Nanobody design against a bacterial plasmid stabilization protein

The starting design was a 122-residue nanobody that sat against a mostly helical face of a bacterial plasmid stabilization protein, using its CDR1 and CDR3 loops. Every statement about binding rests on a predicted interface, with structures and outcomes alike computed rather than measured.

Target: MYKLKYRRSARNYIARLPLKSKTAIVEKLHDLAENPDNPDLDTAVLKGRIGWRLRVGKYRIIFTRHDDVLTIEIVKVRPRGDIYKG

Starting nanobody: QVQLQESGGGLVQPGGSLRLSCAASGFTFSYYAMSWVRQAPGEGREWVSAISSDGGSTYYADSVKGRFTIARDNVKNTLYLLMDSLKSDDTAVYYCARSLFPDPNLGLIDIWGQGTQVTVSS

Predicted structure:
Amino acid sequence: MYKLKYRRSARNYIARLPLKSKTAIVEKLHDLAENPDNPDLDTAVLKGRIGWRLRVGKYRIIFTRHDDVLTIEIVKVRPRGDIYKG
Amino acid sequence: QVQLQESGGGLVQPGGSLRLSCAASGFTFSYYAMSWVRQAPGEGREWVSAISSDGGSTYYADSVKGRFTIARDNVKNTLYLLMDSLKSDDTAVYYCARSLFPDPNLGLIDIWGQGTQVTVSS
Repeated sequence: MYKLKYRRSARNYIARLPLKSKTAIVEKLHDLAENPDNPDLDTAVLKGRIGWRLRVGKYRIIFTRHDDVLTIEIVKVRPRGDIYKG
Repeated sequence: QVQLQESGGGLVQPGGSLRLSCAASGFTFSYYAMSWVRQAPGEGREWVSAISSDGGSTYYADSVKGRFTIARDNVKNTLYLLMDSLKSDDTAVYYCARSLFPDPNLGLIDIWGQGTQVTVSS
């Protein structure tokens, strides 16, 4: 079981989402914390950058994982295919 | 259906104790922070206490520190507020509330209960 930590901007973004989207993201983030290698999660390593992305519905979540201290940091949340913020 | 249902309120003498309970249903309780918020007659809502989703961190308003204890049971999906050394100033409707993070900002609460009345008679 990993501990979730949120960067302030990611926390604020999630908090403002419609209830249904927020609930879906929260549930998938807890699935990620339970097992970040869960094959049912839509994760991939970022190209050319440190970190991972998780897709949940129409959202993409950028996170880092720190296996030595069992911590996942949620860095950014944005709509999938967001050409304004990649 | 997402619901929060408070119970345990009532009339108590100053110096007395009460235990409030809040039953949660329709969502995964262990994923959310929970808060108690109170509203005295003629006043706005006042944040009282919060607890992290895993129960590992607890937070209290200065007005209740040392007298109130927040706790949760993630197996029974229940939030508690143990109130000791009650004062007339504690008279209020007490609301159970859900948020993603334990935070005194009431704007971050996304689900509210109906409230339970606590009356401390002088």

Numbering is sequential along each chain, not by an antibody scheme. In CDR1, Tyr31 lay against target Val26, Glu27 and His30, and Tyr32 also covered Val26. In CDR3, Leu100 met target Ile14 and Val26, and Phe101 met target Tyr6 and Arg11. Binder Asp103 formed a salt bridge with target Arg11, while binder Asp110 paired with target Lys22 and touched Leu19.

Trial 1 combined Ala33→Glu in CDR1 with Asn105→Gly in CDR3 and was predicted to improve binding. Neither position held a steady target contact before or after, so the effect was presumably indirect. Framework Val2 gained contact with target Leu19 and binder Tyr31 gained a hydrogen bond to target Asp31, while binder Leu100 left target Ile14. This design became the baseline.

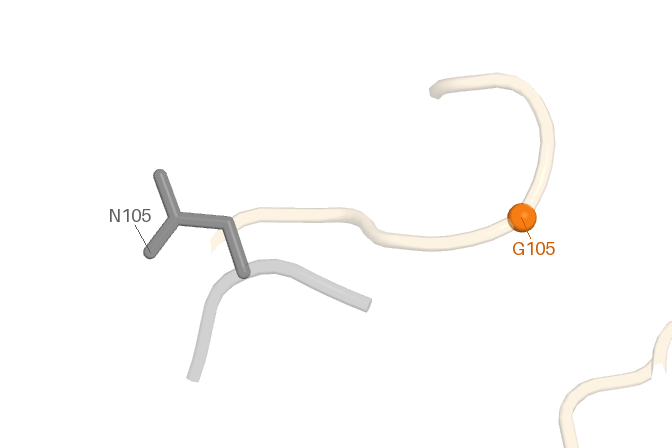
Asn105→Gly, with the old side chain in gray overlaid on the new pose in orange; target residues, blue in close-ups, are too distant to appear. Each close-up shows one of several predicted models, with close polar atoms joined by dashes; a bond that most other predictions lack is treated as absent in the text.

Trial 2, Asp54→Asn and Gly56→Ser in CDR2, ranked better than the baseline. The swaps removed a negative charge and a flexible glycine, but neither site engaged the target in either form, so the contacts did not explain the gain. Both were carried forward.

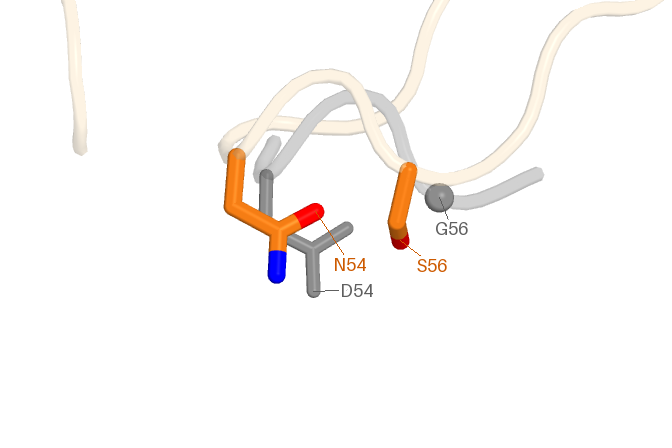
Asp54→Asn and Gly56→Ser, with no target residue near enough to draw.

Trial 3 made the CDR3 swaps Ser99→His, Pro104→Ser and Leu108→Gly, and the modelled interface improved. Position 99 stayed off the target, Ser104 now grazed target Arg11, and position 108 gave up a marginal contact with target Ala15. Binder Tyr31 added a backbone hydrogen bond to target His30. A more flexible loop may have seated the binder better, though no swap was isolated. All three joined the baseline.

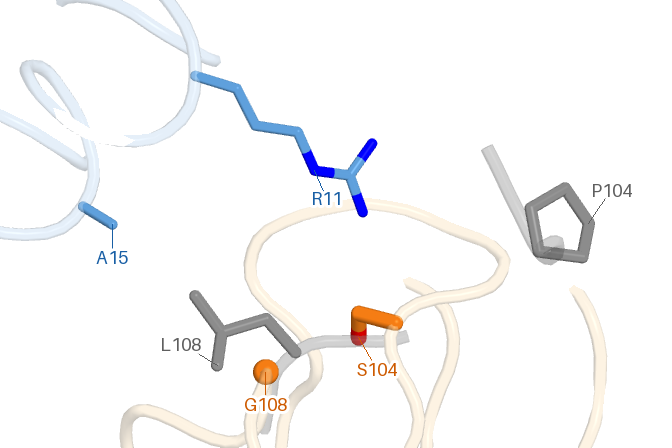
Leu108→Gly and Pro104→Ser beside target Arg11 and Ala15.

Trial 4, Tyr31→Arg in CDR1 with Ser104→Gly and Gly107→Tyr in CDR3, was predicted to bind far more weakly. Arg31 still touched target His30 and traded the tyrosine's hydrogen bonds for salt bridges to target Glu27, Asp31 and Glu34. Contacts at the two CDR3 sites were unchanged. Matching this acidic patch by charge may have been a poor substitute for the ring, although the other swaps could have contributed. The baseline was kept.

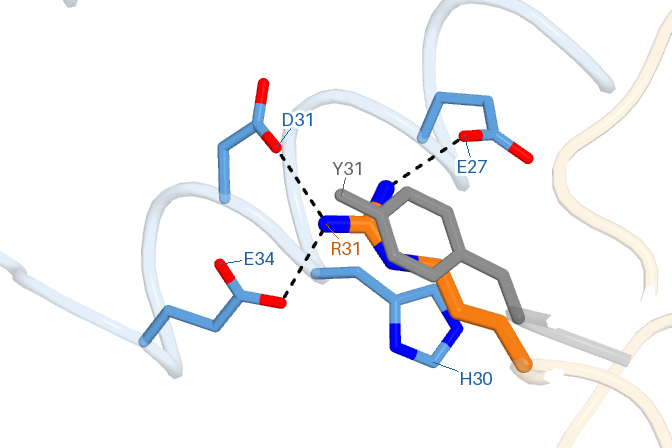
Tyr31→Arg with target Glu27, His30, Asp31 and Glu34.

With Leu100→Phe, Phe101→Leu and Pro102→Ala in CDR3, trial 5 ranked far worse and was discarded. Phe100 gained target Ile14 but lost Val26, Leu101 lost both, and Ala102 no longer brushed target Arg11. Moving the ring one position thus took both hydrophobic side chains off target Val26, a plausible cause.

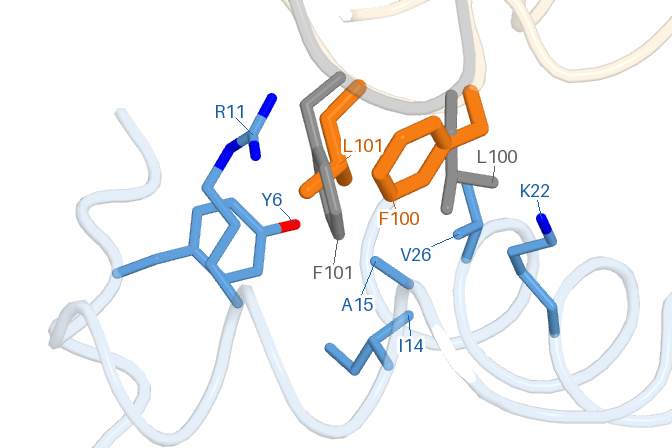
Leu100→Phe and Phe101→Leu among target Tyr6, Arg11, Ile14, Ala15, Lys22 and Val26.

Trial 6 put Ser104→Gly, Gly107→Tyr and Ile109→Phe into CDR3, a combination expected to hurt binding. Neither new ring found a lasting target contact, and Gly104 lost the light touch on target Arg11. Binder Asp103 gained a salt bridge to that arginine, while binder Tyr31 lost its backbone bond to target His30. The baseline stood.

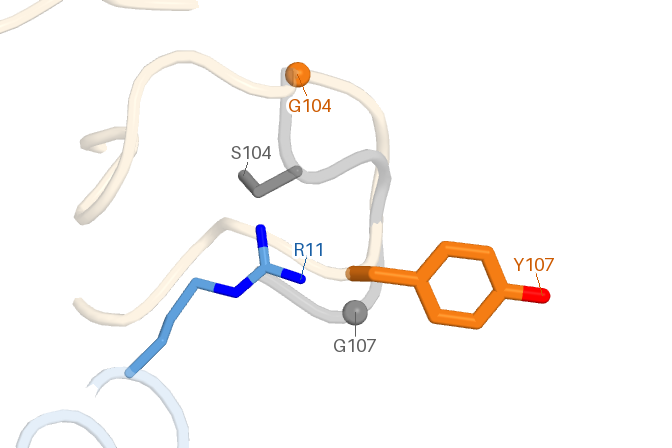
Gly107→Tyr and Ser104→Gly with target Arg11.

In trial 7, CDR1 received Phe27→Pro, Thr28→Ser and Tyr31→Ala, and the modelled interface deteriorated sharply. The variant could not be placed reliably and was dropped. In the baseline, Thr28 hydrogen-bonded to target Glu27 and Tyr31 spanned target Glu27, His30 and Asp31. Alanine probably could not cover that surface, and proline may have distorted the loop.

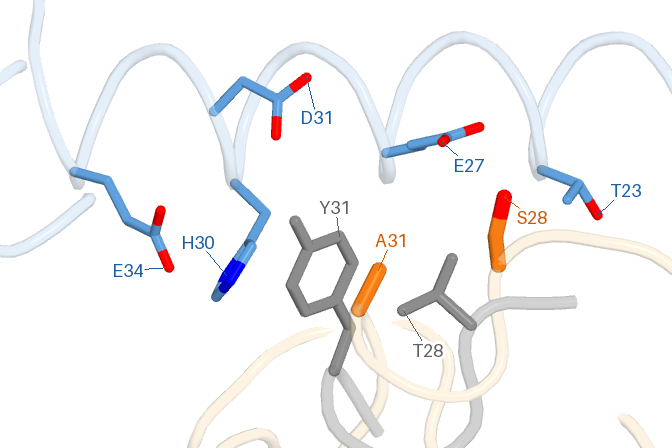
Tyr31→Ala and Thr28→Ser with target Thr23, Glu27, His30, Asp31 and Glu34.

Trial 8, Thr28→Asn and Tyr32→Arg in CDR1, was predicted to impair binding severely. Asn28 kept the backbone bond to target Glu27 but lost threonine's other hydrogen bond. Arg32 kept target Val26 yet lost Glu27, despite their opposite charges. Binder Leu100 also left target Val26, and binder Asp110 lost its salt bridge to target Lys22. Neither swap was kept.

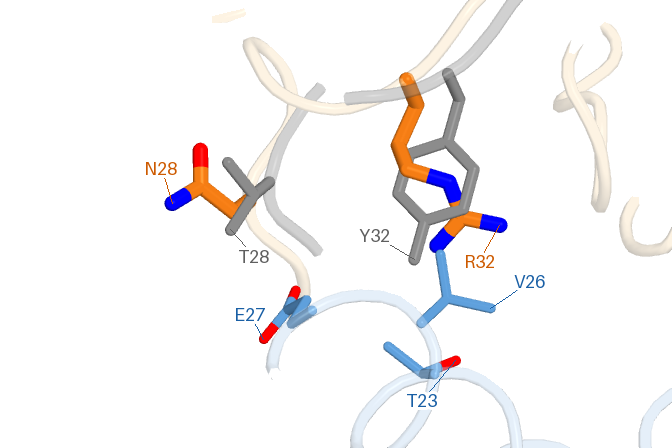
Tyr32→Arg and Thr28→Asn beside target Thr23, Val26 and Glu27.

Trial 9 joined Thr28→Asn to the CDR3 swaps Arg98→Tyr and Ser104→Trp, and ranked far worse. Asn28 retained the hydrogen bonding to target Glu27, but position 98 lost its bond to target Thr23. Trp104 settled against target Tyr6 and Arg11, while binder Phe101 lost target Arg11 and binder Leu100 lost target Ala15. The bulky indole may have competed with existing packing. The baseline remained.

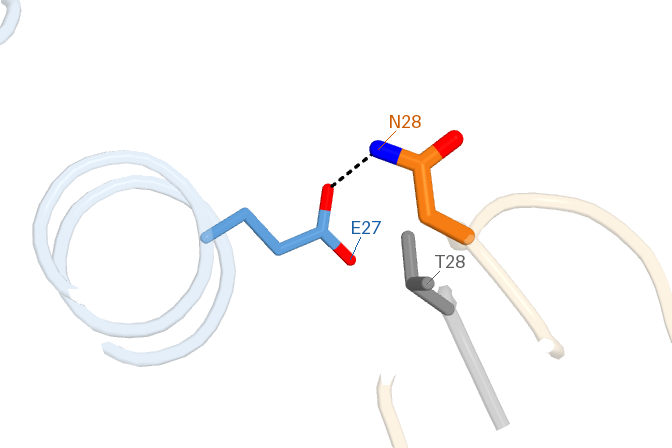
Thr28→Asn beside target Glu27.

Arg98→Tyr and Asp110→Pro, the CDR3 pair of trial 10, were expected to hurt greatly and were set aside. Tyr98 preserved the hydrogen bond to target Thr23, but Pro110 lost both packing and salt bridge at target Lys22. A new backbone bond between binder Gly107 and target Arg11 apparently could not compensate.

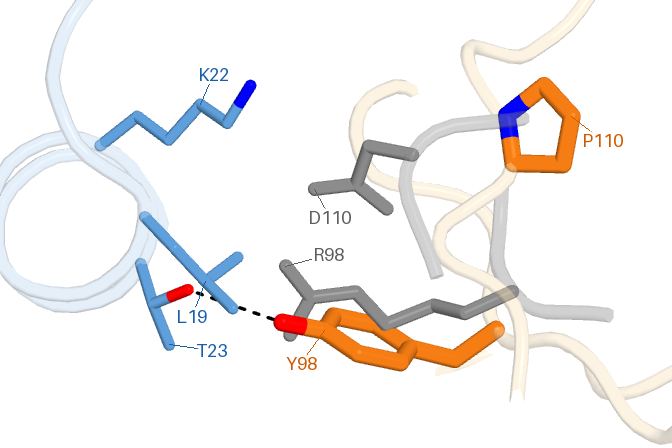
Arg98→Tyr and Asp110→Pro with target Leu19, Lys22 and Thr23.

Trial 11, Phe27→Arg in CDR1 and Asp110→Gln in CDR3, was predicted to bind much more weakly. No trustworthy placement emerged, and the baseline stayed. Glutamine removed the charge that had paired with target Lys22, while arginine replaced a ring that only skimmed target Thr23 and Glu27 but may have supported CDR1.

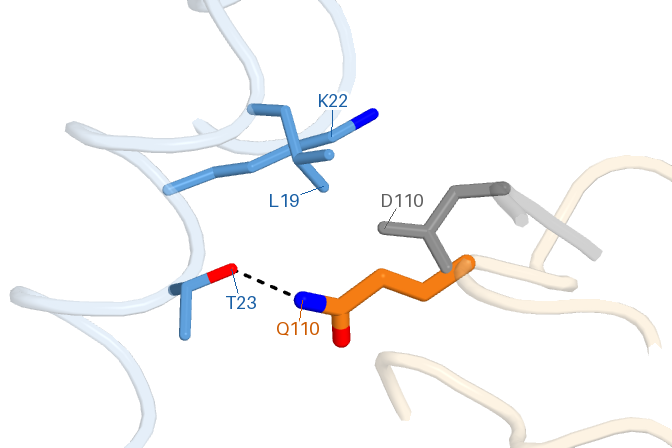
Asp110→Gln with target Leu19, Lys22 and Thr23.

Trial 12 altered both contact loops through Tyr31→Leu, Tyr32→Phe and Phe101→Met, and ranked far worse. The swaps removed the hydroxyls available to target Asp31 and Glu27, along with the ring that reached target Ile14 and Val26. The pose was too uncertain to read new contacts, and the design was discarded.

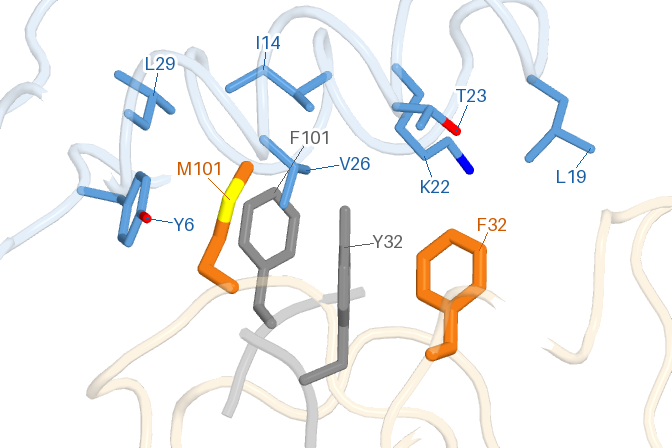
Phe101→Met and Tyr32→Phe among target residues including Tyr6, Ile14, Thr23 and Val26.

In trial 13, Thr28→Ala in CDR1 with Phe101→Met and Ser104→Phe in CDR3 was predicted to impair binding. Ala28 kept the backbone bond to target Glu27 but had no hydroxyl to offer it. Met101, like leucine earlier, held target Tyr6 and Arg11 while losing Ile14 and Val26, suggesting that a ring spanned this patch better. Phe104 leaned on target Arg11, but the set was not adopted.

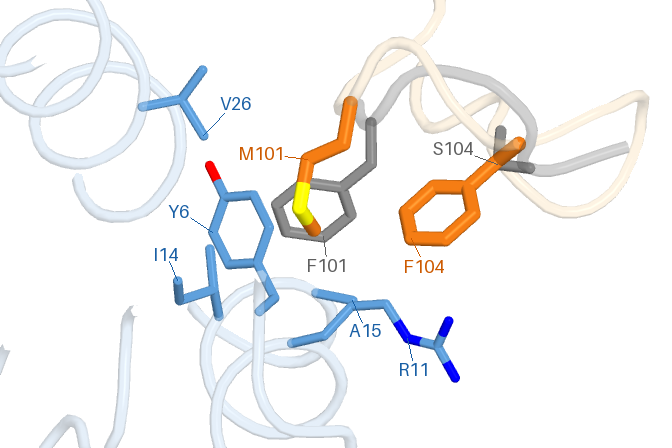
Phe101→Met and Ser104→Phe with target Tyr6, Arg11, Ile14, Ala15 and Val26.

Trial 14 brought Leu100→Tyr, Pro102→Thr and Asp110→Tyr into CDR3, and the modelled interface deteriorated greatly, leaving no dependable pose. Tyrosine may have been too large for leucine's place among target Ala15, Lys22 and Val26, and at position 110 it could not supply the charge for target Lys22. The baseline was retained.

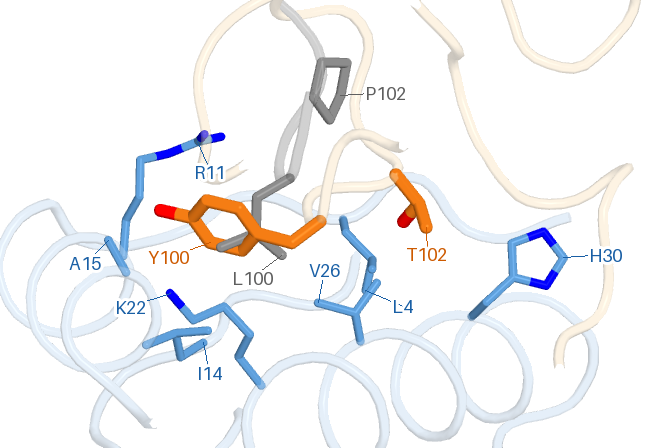
Leu100→Tyr and Pro102→Thr among target residues including Arg11, Ala15, Lys22 and Val26.

Trial 15, Tyr32→Trp in CDR1 with His99→Ser and Ser104→Gly in CDR3, ranked far worse and was dropped. Trp32 kept tyrosine's contacts and added target Thr23, while neither new CDR3 residue engaged the target. However, binder Leu100 lost target Val26 and binder Asp110 lost its salt bridge, perhaps because the larger ring displaced CDR3.

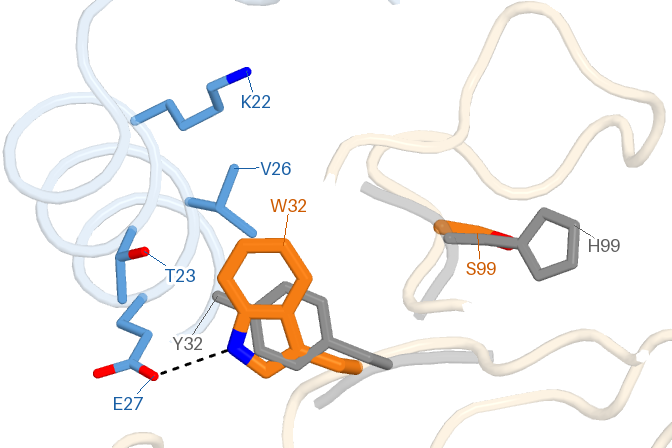
Tyr32→Trp and His99→Ser with target Lys22, Thr23, Val26 and Glu27.

Trial 16 combined Phe27→Leu and Tyr32→His in CDR1 with Ser104→Arg in CDR3, leaving predicted binding about unchanged. Leu27 remained peripheral, His32 kept the hydrogen bond to target Glu27 but lost Val26, and Arg104 made no stable contact. Binder Tyr31 lost its backbone bond but gained packing against target Asp31, and binder Asp103 paired with target Arg11. Gains and losses may have cancelled, and the baseline stood.

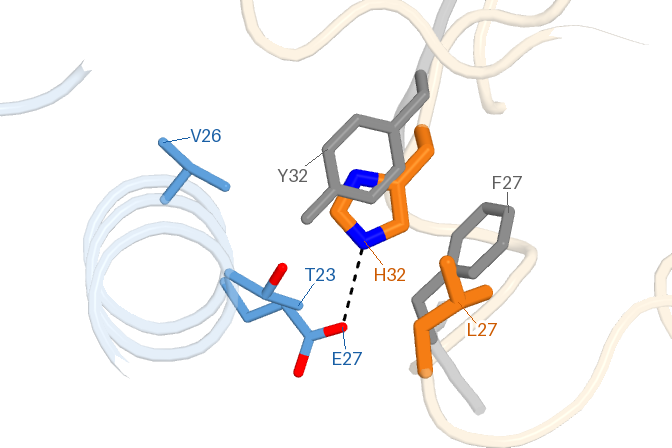
Tyr32→His and Phe27→Leu beside target Thr23, Val26 and Glu27.

The CDR1 swaps of trial 17, Phe27→His and Tyr31→Ser, were expected to hurt severely and were not kept. His27 skimmed the target as phenylalanine had. Ser31 touched only target His30, losing the tyrosine's hydrogen bonds and its contact with target Glu27, which made it the likelier cause.

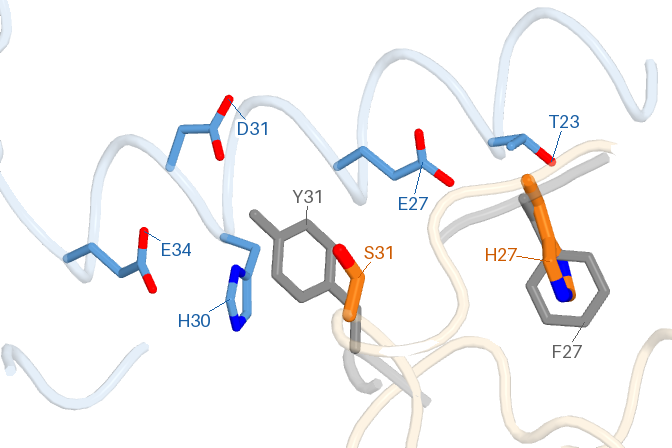
Tyr31→Ser and Phe27→His with target Thr23, Glu27, His30, Asp31 and Glu34.

The best design came from trial 3 and carried Ala33→Glu, Asp54→Asn, Gly56→Ser, Ser99→His, Pro104→Ser, Asn105→Gly and Leu108→Gly. It ranked far better than the start, with a moderately confident predicted interface.

Final nanobody: QVQLQESGGGLVQPGGSLRLSCAASGFTFSYYEMSWVRQAPGEGREWVSAISSNGSSTYYADSVKGRFTIARDNVKNTLYLLMDSLKSDDTAVYYCARHLFPDSGLGGIDIWGQGTQVTVSS

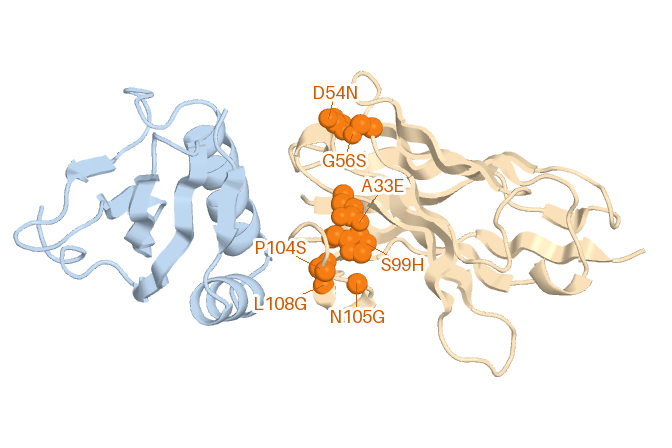
The final complex, with the target pale blue, the binder pale orange and side chains changed from the start as orange spheres.

Against this target, the predictions favored keeping the main contact residues and adjusting positions with little direct contact. In CDR1 that meant Thr28 hydrogen-bonding to target Glu27, Tyr31 lying across target Glu27 and His30 while bonding to Asp31, and a modestly sized, hydrogen-bonding ring at position 32, where histidine was tolerated in one combination. In CDR3 they favored aliphatic Leu100 and aromatic Phe101 converging on target Val26, Arg98 bonding to target Thr23, and acidic Asp110 opposite target Lys22. Binder Val2 and Ile111 added hydrophobic cover on target Leu19.

Every design that replaced binder Tyr31, Leu100, Phe101 or Asp110 ranked worse, although each also carried other swaps. The predictions argued against trading those contacts for extra salt bridges, and against adding bulky rings around an interface that already fitted.